A phenylalanine stood at the center of the site, on a helix between an arginine and a lysine, so that an oily patch lay directly beside positive charge. It belonged to the target, an Hpt domain-containing protein from Eubacteriales, and the binder facing it was an antibody Fv. All structures and binding effects described here were computed, and only experiments could confirm them.

Target sequence: MCFSQLLVLIGVDAPDAVARFGGQEALLRRFLLKFPQDPTFGALDAAHNAGDIEALTRQVHTLKGVTANLGLAPLSRLAADYLAALRAGTPLSALDAQYQALCAEYRRVTEAIVQFSAGNPA

Starting design: VH: EVQLVQSGAEVKKPGASVKVSCKASGYTFTSYDIHWVRQAPGQGLEWIGYINIKSGTTTYRRKFQGRVTMTADTSTSTVYMELSSLRSEDTAVYYCARFSLDDFDKTYWGQGTLVTVSS VL: DVQVTQSPSSLSASVGDRVTITCRSSQSSSNFFARFGLSWYLHKPGKAPQLLIYEASKRASGVPDRFSGSGSGTDFTLTISSLQPEDFATYYCQQMLGPRFTFGQGTKVEIK

Computed backbone of the complex, before any changes:
Amino acid sequence: MCFSQLLVLIGVDAPDAVARFGGQEALLRRFLLKFPQDPTFGALDAAHNAGDIEALTRQVHTLKGVTANLGLAPLSRLAADYLAALRAGTPLSALDAQYQALCAEYRRVTEAIVQFSAGNPA
Amino acid sequence: EVQLVQSGAEVKKPGASVKVSCKASGYTFTSYDIHWVRQAPGQGLEWIGYINIKSGTTTYRRKFQGRVTMTADTSTSTVYMELSSLRSEDTAVYYCARFSLDDFDKTYWGQGTLVTVSS
Amino acid sequence: DVQVTQSPSSLSASVGDRVTITCRSSQSSSNFFARFGLSWYLHKPGKAPQLLIYEASKRASGVPDRFSGSGSGTDFTLTISSLQPEDFATYYCQQMLGPRFTFGQGTKVEIK
């Protein structure tokens, strides 16, 4: 699998994302391949399981920002929608399906990146 | 091996222009950006800007916008930085560099070019 | 432009001392980009700058173990665990944001 195929698979809007990185695909690649090492989602999941709404909201906001800048459009949209619901005061019990969709998309994206990295060692 | 070799020292009067060259070897020239950094006497390192070699696209630090021009000649694997309307505060050692954006742990620098601006 | 602020601007130390230099990045919108875009350089007069640390904490090839980098959020630290005679130099943090780079003002480490 080549890098352009990875971008399609994980839903990156390549022209927009590359433009944010000054037209440098190599720079986008560098940060995108580091994304699975970002601790945000681990902290997000821990806050969710603890019922810590303030911490959860902070981590979801951070995840939205990181994913938007990397061009991970489906994941960023799921994070943005979840963030809006948290800020509106929607109880976690009403958001379980939305949270599970966020987790599933995060897993799909990070597993694809890890698999790509394993097949394309630096 | 990757090498960046710069042109020699220059002495200029205020108001003149200077054009420093940076010849690259040991890698695919069009695959990497070249950045320019300077250090004035007694001062820190200051990033000037970069050029994307493949596209010719440039980005300059705001304070240099309008006075600096970076170009590349792919036939000679050479980057040029031209700084116009020189002032005494432009006296500095000018470096070209290929930063570790692609290799994660490597940077490559030219040897530096002293530009002296004096009346 | 992203700004980086180093502290201190200079220090005096003896061989064997532990030296700590700090850098704060104005890239506050994401700890991810701040951390993975943060590098430390050593610079001596008449020589090209030398990369010491990249991605906030990873030593560049050939850099001795006494150099380490750490950081969280937008606050980063370079530590020299036991200063050697060759370590008297000026140290710079460098923040990358997209294609743009910013150097801190530098920290001059001088012999006491």

Numbering runs sequentially along each chain, without an antibody scheme. Binder residues are marked VH or VL, and all others belong to the target.

In the starting model, VL F32, VL F33 and VL F36 of CDR-L1 gathered around that central phenylalanine, target F31. VL E55 formed salt bridges with the flanking R30 and K34. Farther along the site, VH L101 and VL M96 rested against L27, while VH D33 and VH Y50 hydrogen-bonded to the target loop running from G22 to Q24.

## Variant 1: VH F104L and VL P99A

With VH F104L and VL P99A, predicted binding to the target deteriorated. In the starting design, the ring of VH F104 lay against target R30, and VL P99 sat against G22. Both replacements were smaller, and leucine lacks the aromatic face that can stack on an arginine. The variant could not be placed reliably on the target, however, and neither mutation could be blamed individually. The starting design remained the running best.

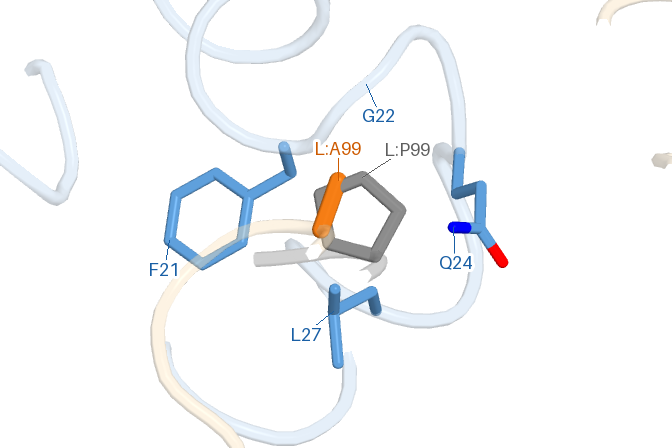
VL P99A near target F21, G22, Q24 and L27, with the old side chain in gray, the new one in orange and the target's residues in blue. Dashes in these pictures mark polar contacts in a single prediction; the description keeps to bonds found in a majority of the models.

## Variant 2: VH L101I, VH D102G and VL G37A

The computed effect of VH L101I, VH D102G and VL G37A was unfavorable for binding. VH L101 had leaned on target L27, whereas VH D102 only grazed A26 and VL G37 only grazed F31. Branching near the backbone, or adding or removing a glycine, can alter a loop's shape, but there was no dependable model of the complex to show whether that happened. The mutations were dropped.

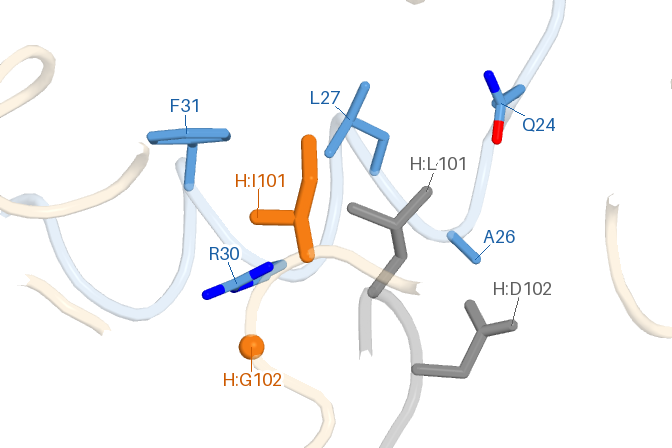
VH L101I and VH D102G, laid onto the earlier design's pose, beside target Q24, A26, L27, R30 and F31.

## Variant 3: VL F36Q and VL G98V

Together, VL F36Q and VL G98V seemed to hurt predicted binding badly, and neither was kept. VL F36 had covered target F31 and K34, while VL G98 made only glancing contact with R20 and L27. No trustworthy pose emerged afterward. Replacing a ring with a polar amide may have weakened the cluster around F31, although the valine's share in the result was unknown.

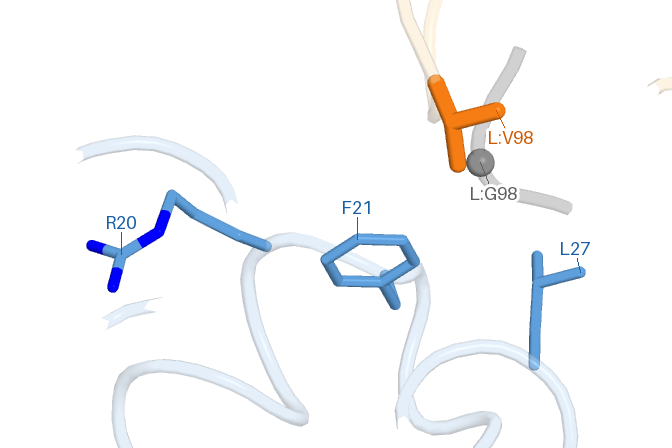
VL G98V beside target R20, F21 and L27.

## Variant 4: VL F33H

VL F33H was a heavy loser in predicted binding and was set aside. The phenylalanine had nestled among target F21, F31, V66, N69 and L70, a largely hydrophobic surface. With histidine, the binder found no convincing placement. Histidine is also aromatic, but smaller and more costly to remove from water, which suggested that this surface called for a large nonpolar ring.

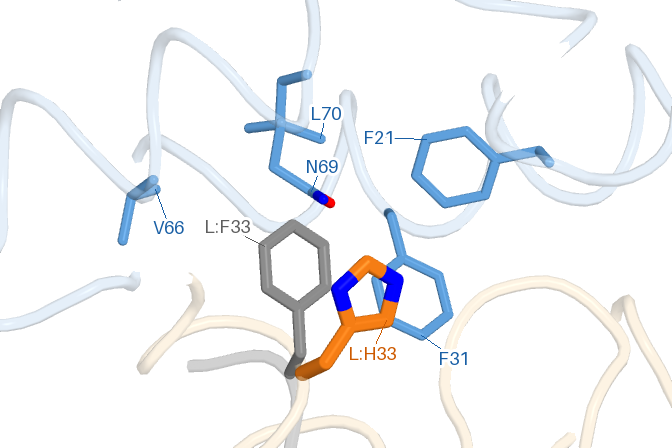
VL F33H among target F21, F31, V66, N69 and L70.

## Variant 5: VH D102E

The VH D102E variant was predicted to be about as good a binder as the running best. The aspartate had just brushed target A26, and the glutamate made no consistent contact. Keeping the charge while adding a methylene at the rim of the interface apparently mattered little. The starting design stayed in place.

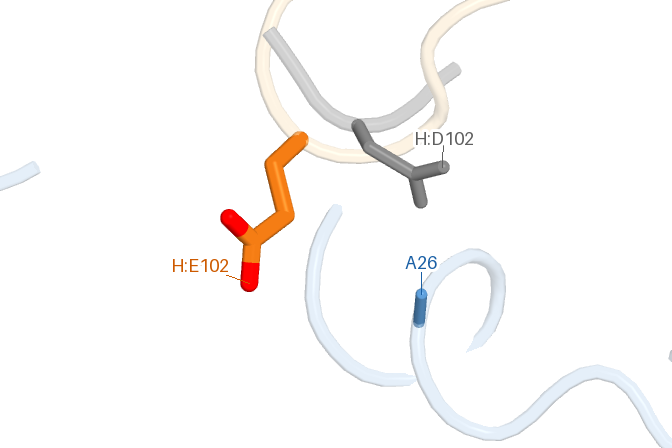
VH D102E near target A26.

## Variant 6: VH L101Y, VH D102E and VL M96L

The variant carrying VH L101Y, VH D102E and VL M96L was expected to associate with the target more readily than the running best. Where VH L101 had met only L27, the tyrosine spread across Q24, A26 and L27. VH E102 remained at the fringe of A26, and VL L96 touched L27 and F31 more lightly than the methionine had. Nearby, VL P99 picked up contact with F21.

The broader reach of the tyrosine was the likeliest explanation, since VH D102E alone had been neutral, but its effect was not separated from that of VL M96L. All three mutations entered the new running best.

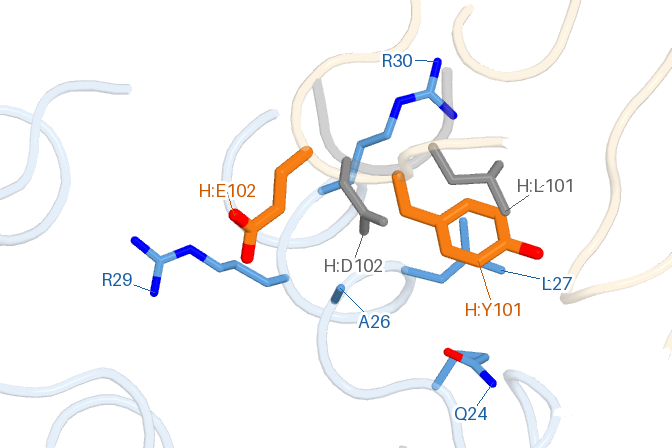
VH L101Y and VH D102E beside target Q24, A26, L27, R29 and R30.

## Variant 7: VL E55W

For the VL E55W variant, modelled binding deteriorated sharply. The glutamate in CDR-L2 had paired with the positive charges of target R30 and K34, and without it no reliable pose was found. Tryptophan can lie against basic side chains but cannot form a salt bridge, so the lost charge, perhaps compounded by added bulk, was the probable cause. VL E55 was retained.

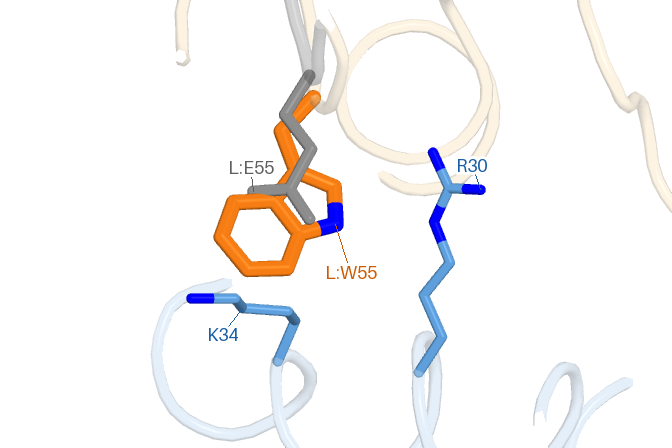
VL E55W facing target R30 and K34.

## Variant 8: VH D33S and VL G98L

VH D33S with VL G98L had a favorable effect on predicted binding. The serine preserved the aspartate's hydrogen bond to target Q24, so that bond evidently needed no negative charge. In CDR-L3, VL G98 had hardly reached R20, F21 and L27, whereas the leucine settled against F21. VH Y50 also gained hydrogen bonds to Q24 and the F21 backbone, and pressed against G22.

The leucine may have filled empty space beside a hydrophobic ring, though the serine could also have helped. Both were carried forward.

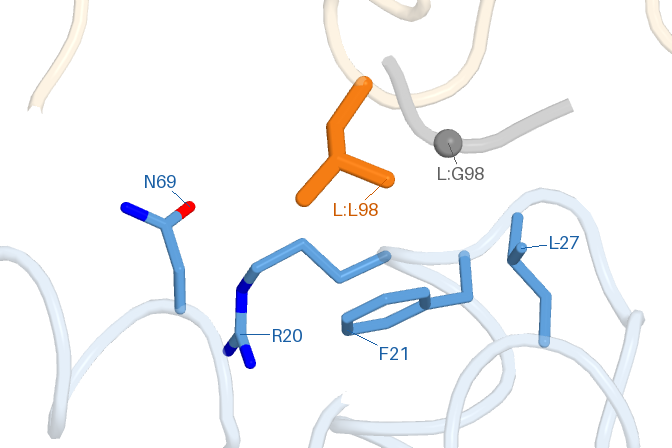
VL G98L beside target R20, F21, L27 and N69.

## Variant 9: VH T57Y, VL F36D and VL L98M

The combination of VH T57Y, VL F36D and VL L98M appeared to do great harm to computed binding and was discarded. Locally, each new residue looked well placed. VH Y57 lay on target G22, which the threonine had only skimmed. VL D36 kept contact with F31 and K34 and added salt bridges to R30 and K34, while VL M98 reached beyond F21 to L27 and F31. The backbone of VL F32 also gained a hydrogen bond to K34.

Against this, VH Y50 lost its hydrogen bonds to Q24 and the F21 backbone, and VH N52 lost its bond to the G23 backbone. Those losses, or the cost of burying a carboxylate beside F31, may have outweighed the new contacts.

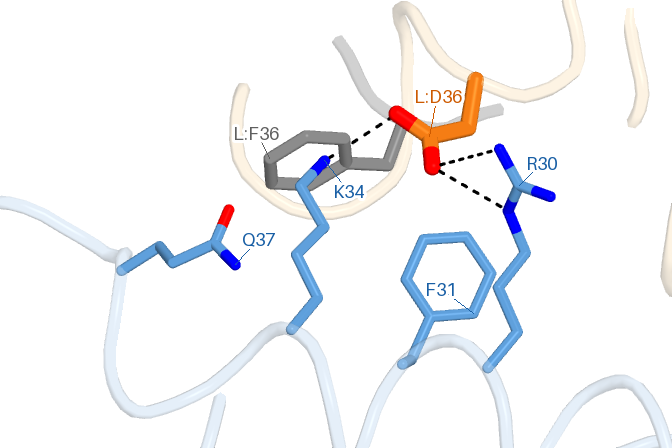
VL F36D among target R30, F31, K34 and Q37.

## Variant 10: VL S29I

VL S29I was a predicted winner for binding the target and joined the running best. Neither serine nor isoleucine made lasting contact with the target, so the contacts did not explain the gain. An indirect effect on CDR-L1, which carried the phenylalanine cluster, was possible but not demonstrated.

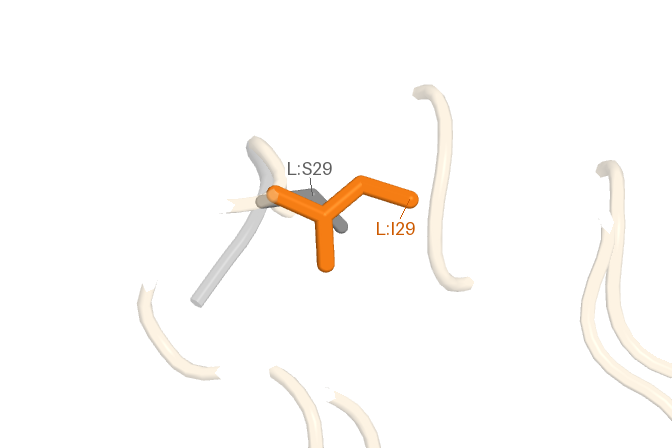
VL S29I, with no target residue close enough to be drawn.

## Variant 11: VL Y54F, VL L96P and VL L98K

The variant with VL Y54F, VL L96P and VL L98K was modelled as a far worse binder than the running best. The framework mutation VL Y54F gave up a faint contact with target R30. VL L96 had by then been resting on L27 and F31, but the proline scarcely reached L27. VL K98 lay along R20, whereas the leucine had lain on F21. Elsewhere, VH S33 lost its hydrogen bond to Q24, although VH Y101 gained contact with R30 and VL F33 with F21.

Poorer hydrophobic packing by CDR-L3 was a plausible cause, as was placing a lysine beside an arginine. None of the mutations was isolated, and none was kept.

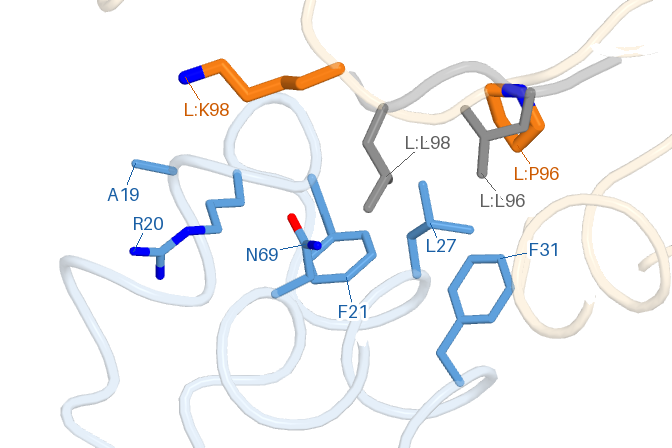
VL L98K and VL L96P near target A19, R20, F21, L27, F31 and N69.

## Variant 12: VL P99A

With VL P99A alone, the binder was predicted to associate more readily than the running best, and the mutation was adopted. The proline had been in marginal contact with target R20, F21 and G22, and the alanine was similarly marginal against F21, G22 and L27. The larger changes lay elsewhere: VL F33 gained packing against F21, VL F36 against Q37 and VL L98 against N69, while VH Y50 eased off Q24 and VL L96 off L27.

Releasing the proline's backbone constraint may have let the neighboring side chains settle differently. The same mutation had been part of the unsuccessful first variant, which suggested that VH F104L or the different surrounding sequence was responsible there.

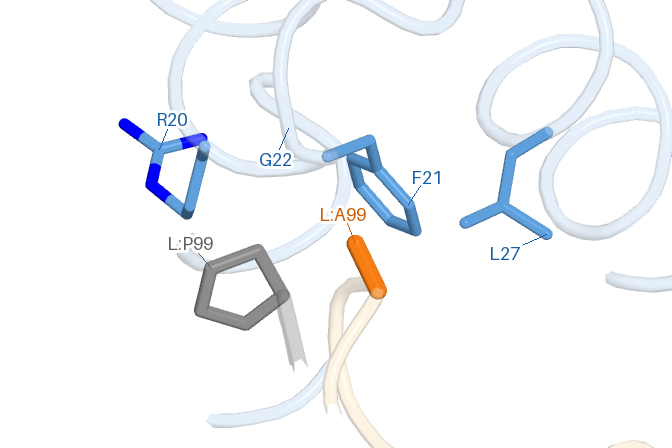
VL P99A beside target R20, F21, G22 and L27.

## Variant 13: VL L98G

On the reversion VL L98G, expected binding deteriorated steeply, so the leucine stayed. It had lain against target R20, F21 and N69, while glycine left only traces of contact with R20 and N69. The binder shifted on the target, drawing VL F32 off F31 and F35, and VH E102 off A26. New contacts, including a hydrogen bond from VL S30 to D38, apparently did not compensate. This single mutation showed that the leucine mattered in its own right, probably by helping to hold the whole pose.

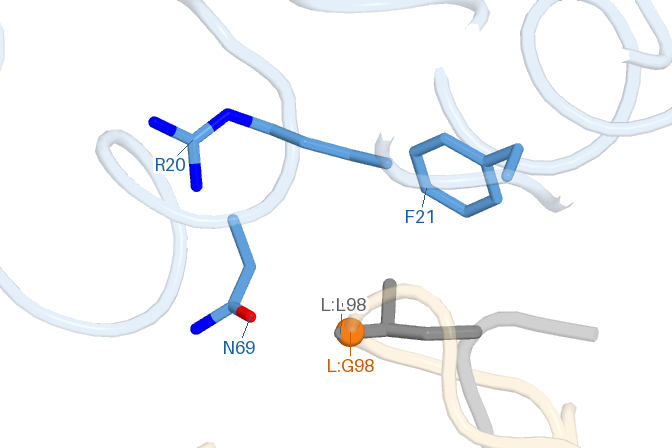
VL L98G beside target R20, F21 and N69.

## Variant 14: VL F33L and VL F36L

The predicted effect of VL F33L with VL F36L was strongly unfavorable for binding, and the pair was rejected. VL L33 still met target F31 and N69 but no longer reached F21, V66 or L70. VL L36 kept F31 and K34 but lost Q37, and the unchanged VL F32 came away from F31 and L70. Hydrophobicity alone thus seemed insufficient: the size and flat shape of phenylalanine probably mattered at one or both positions.

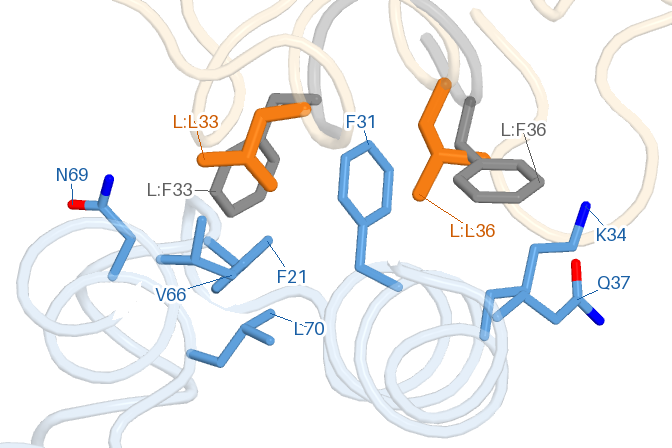
VL F33L and VL F36L among target F21, F31, K34, Q37, V66, N69 and L70.

## The resulting design

The best design overall was variant 12, which was predicted to bind far better than the start and had a confidently modelled interface. It carried VH D33S, VH L101Y and VH D102E, together with VL S29I, VL M96L, VL G98L and VL P99A.

Final design: VH: EVQLVQSGAEVKKPGASVKVSCKASGYTFTSYSIHWVRQAPGQGLEWIGYINIKSGTTTYRRKFQGRVTMTADTSTSTVYMELSSLRSEDTAVYYCARFSYEDFDKTYWGQGTLVTVSS VL: DVQVTQSPSSLSASVGDRVTITCRSSQSISNFFARFGLSWYLHKPGKAPQLLIYEASKRASGVPDRFSGSGSGTDFTLTISSLQPEDFATYYCQQLLLARFTFGQGTKVEIK

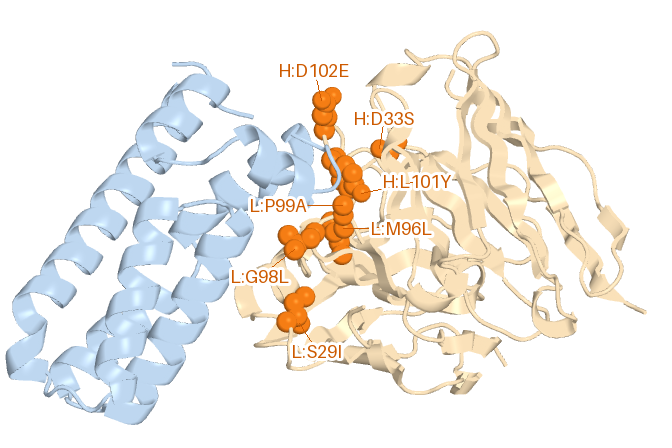
The whole final complex, with the target in pale blue, the binder in pale orange and the side chains that differ from the start as orange spheres.

## What the target favored

The predictions favored large nonpolar rings around target F31 and the neighboring V66 and L70, supplied by VL F32, VL F33 and VL F36. They also favored an acidic side chain at VL 55, facing R30 and K34, and a leucine at VL 98 against F21. Single mutations supported the choices at VL 33, VL 55 and VL 98. The evidence for VL F36 came from combined mutations, and that for VL F32 from contacts alone.

Around this core, the better designs had a broad aromatic at VH 101 over Q24, A26 and L27, and a leucine at VL 96 near F31. VH S33, VH Y50 and VH N52 offered hydrogen bonds to the G22 to Q24 loop. Isoleucine at VL 29 and alanine at VL 99 were preferred despite little or no direct contact.

The predictions disfavored shrinking the CDR-L1 rings or making them polar, trading the VL 55 carboxylate for a bulky neutral ring, and stripping the side chain from VL 98. Proline at VL 96 with lysine at VL 98 was also suspect. Even added salt bridges did not rescue a variant that had given up a ring beside F31 and hydrogen bonds around the target loop.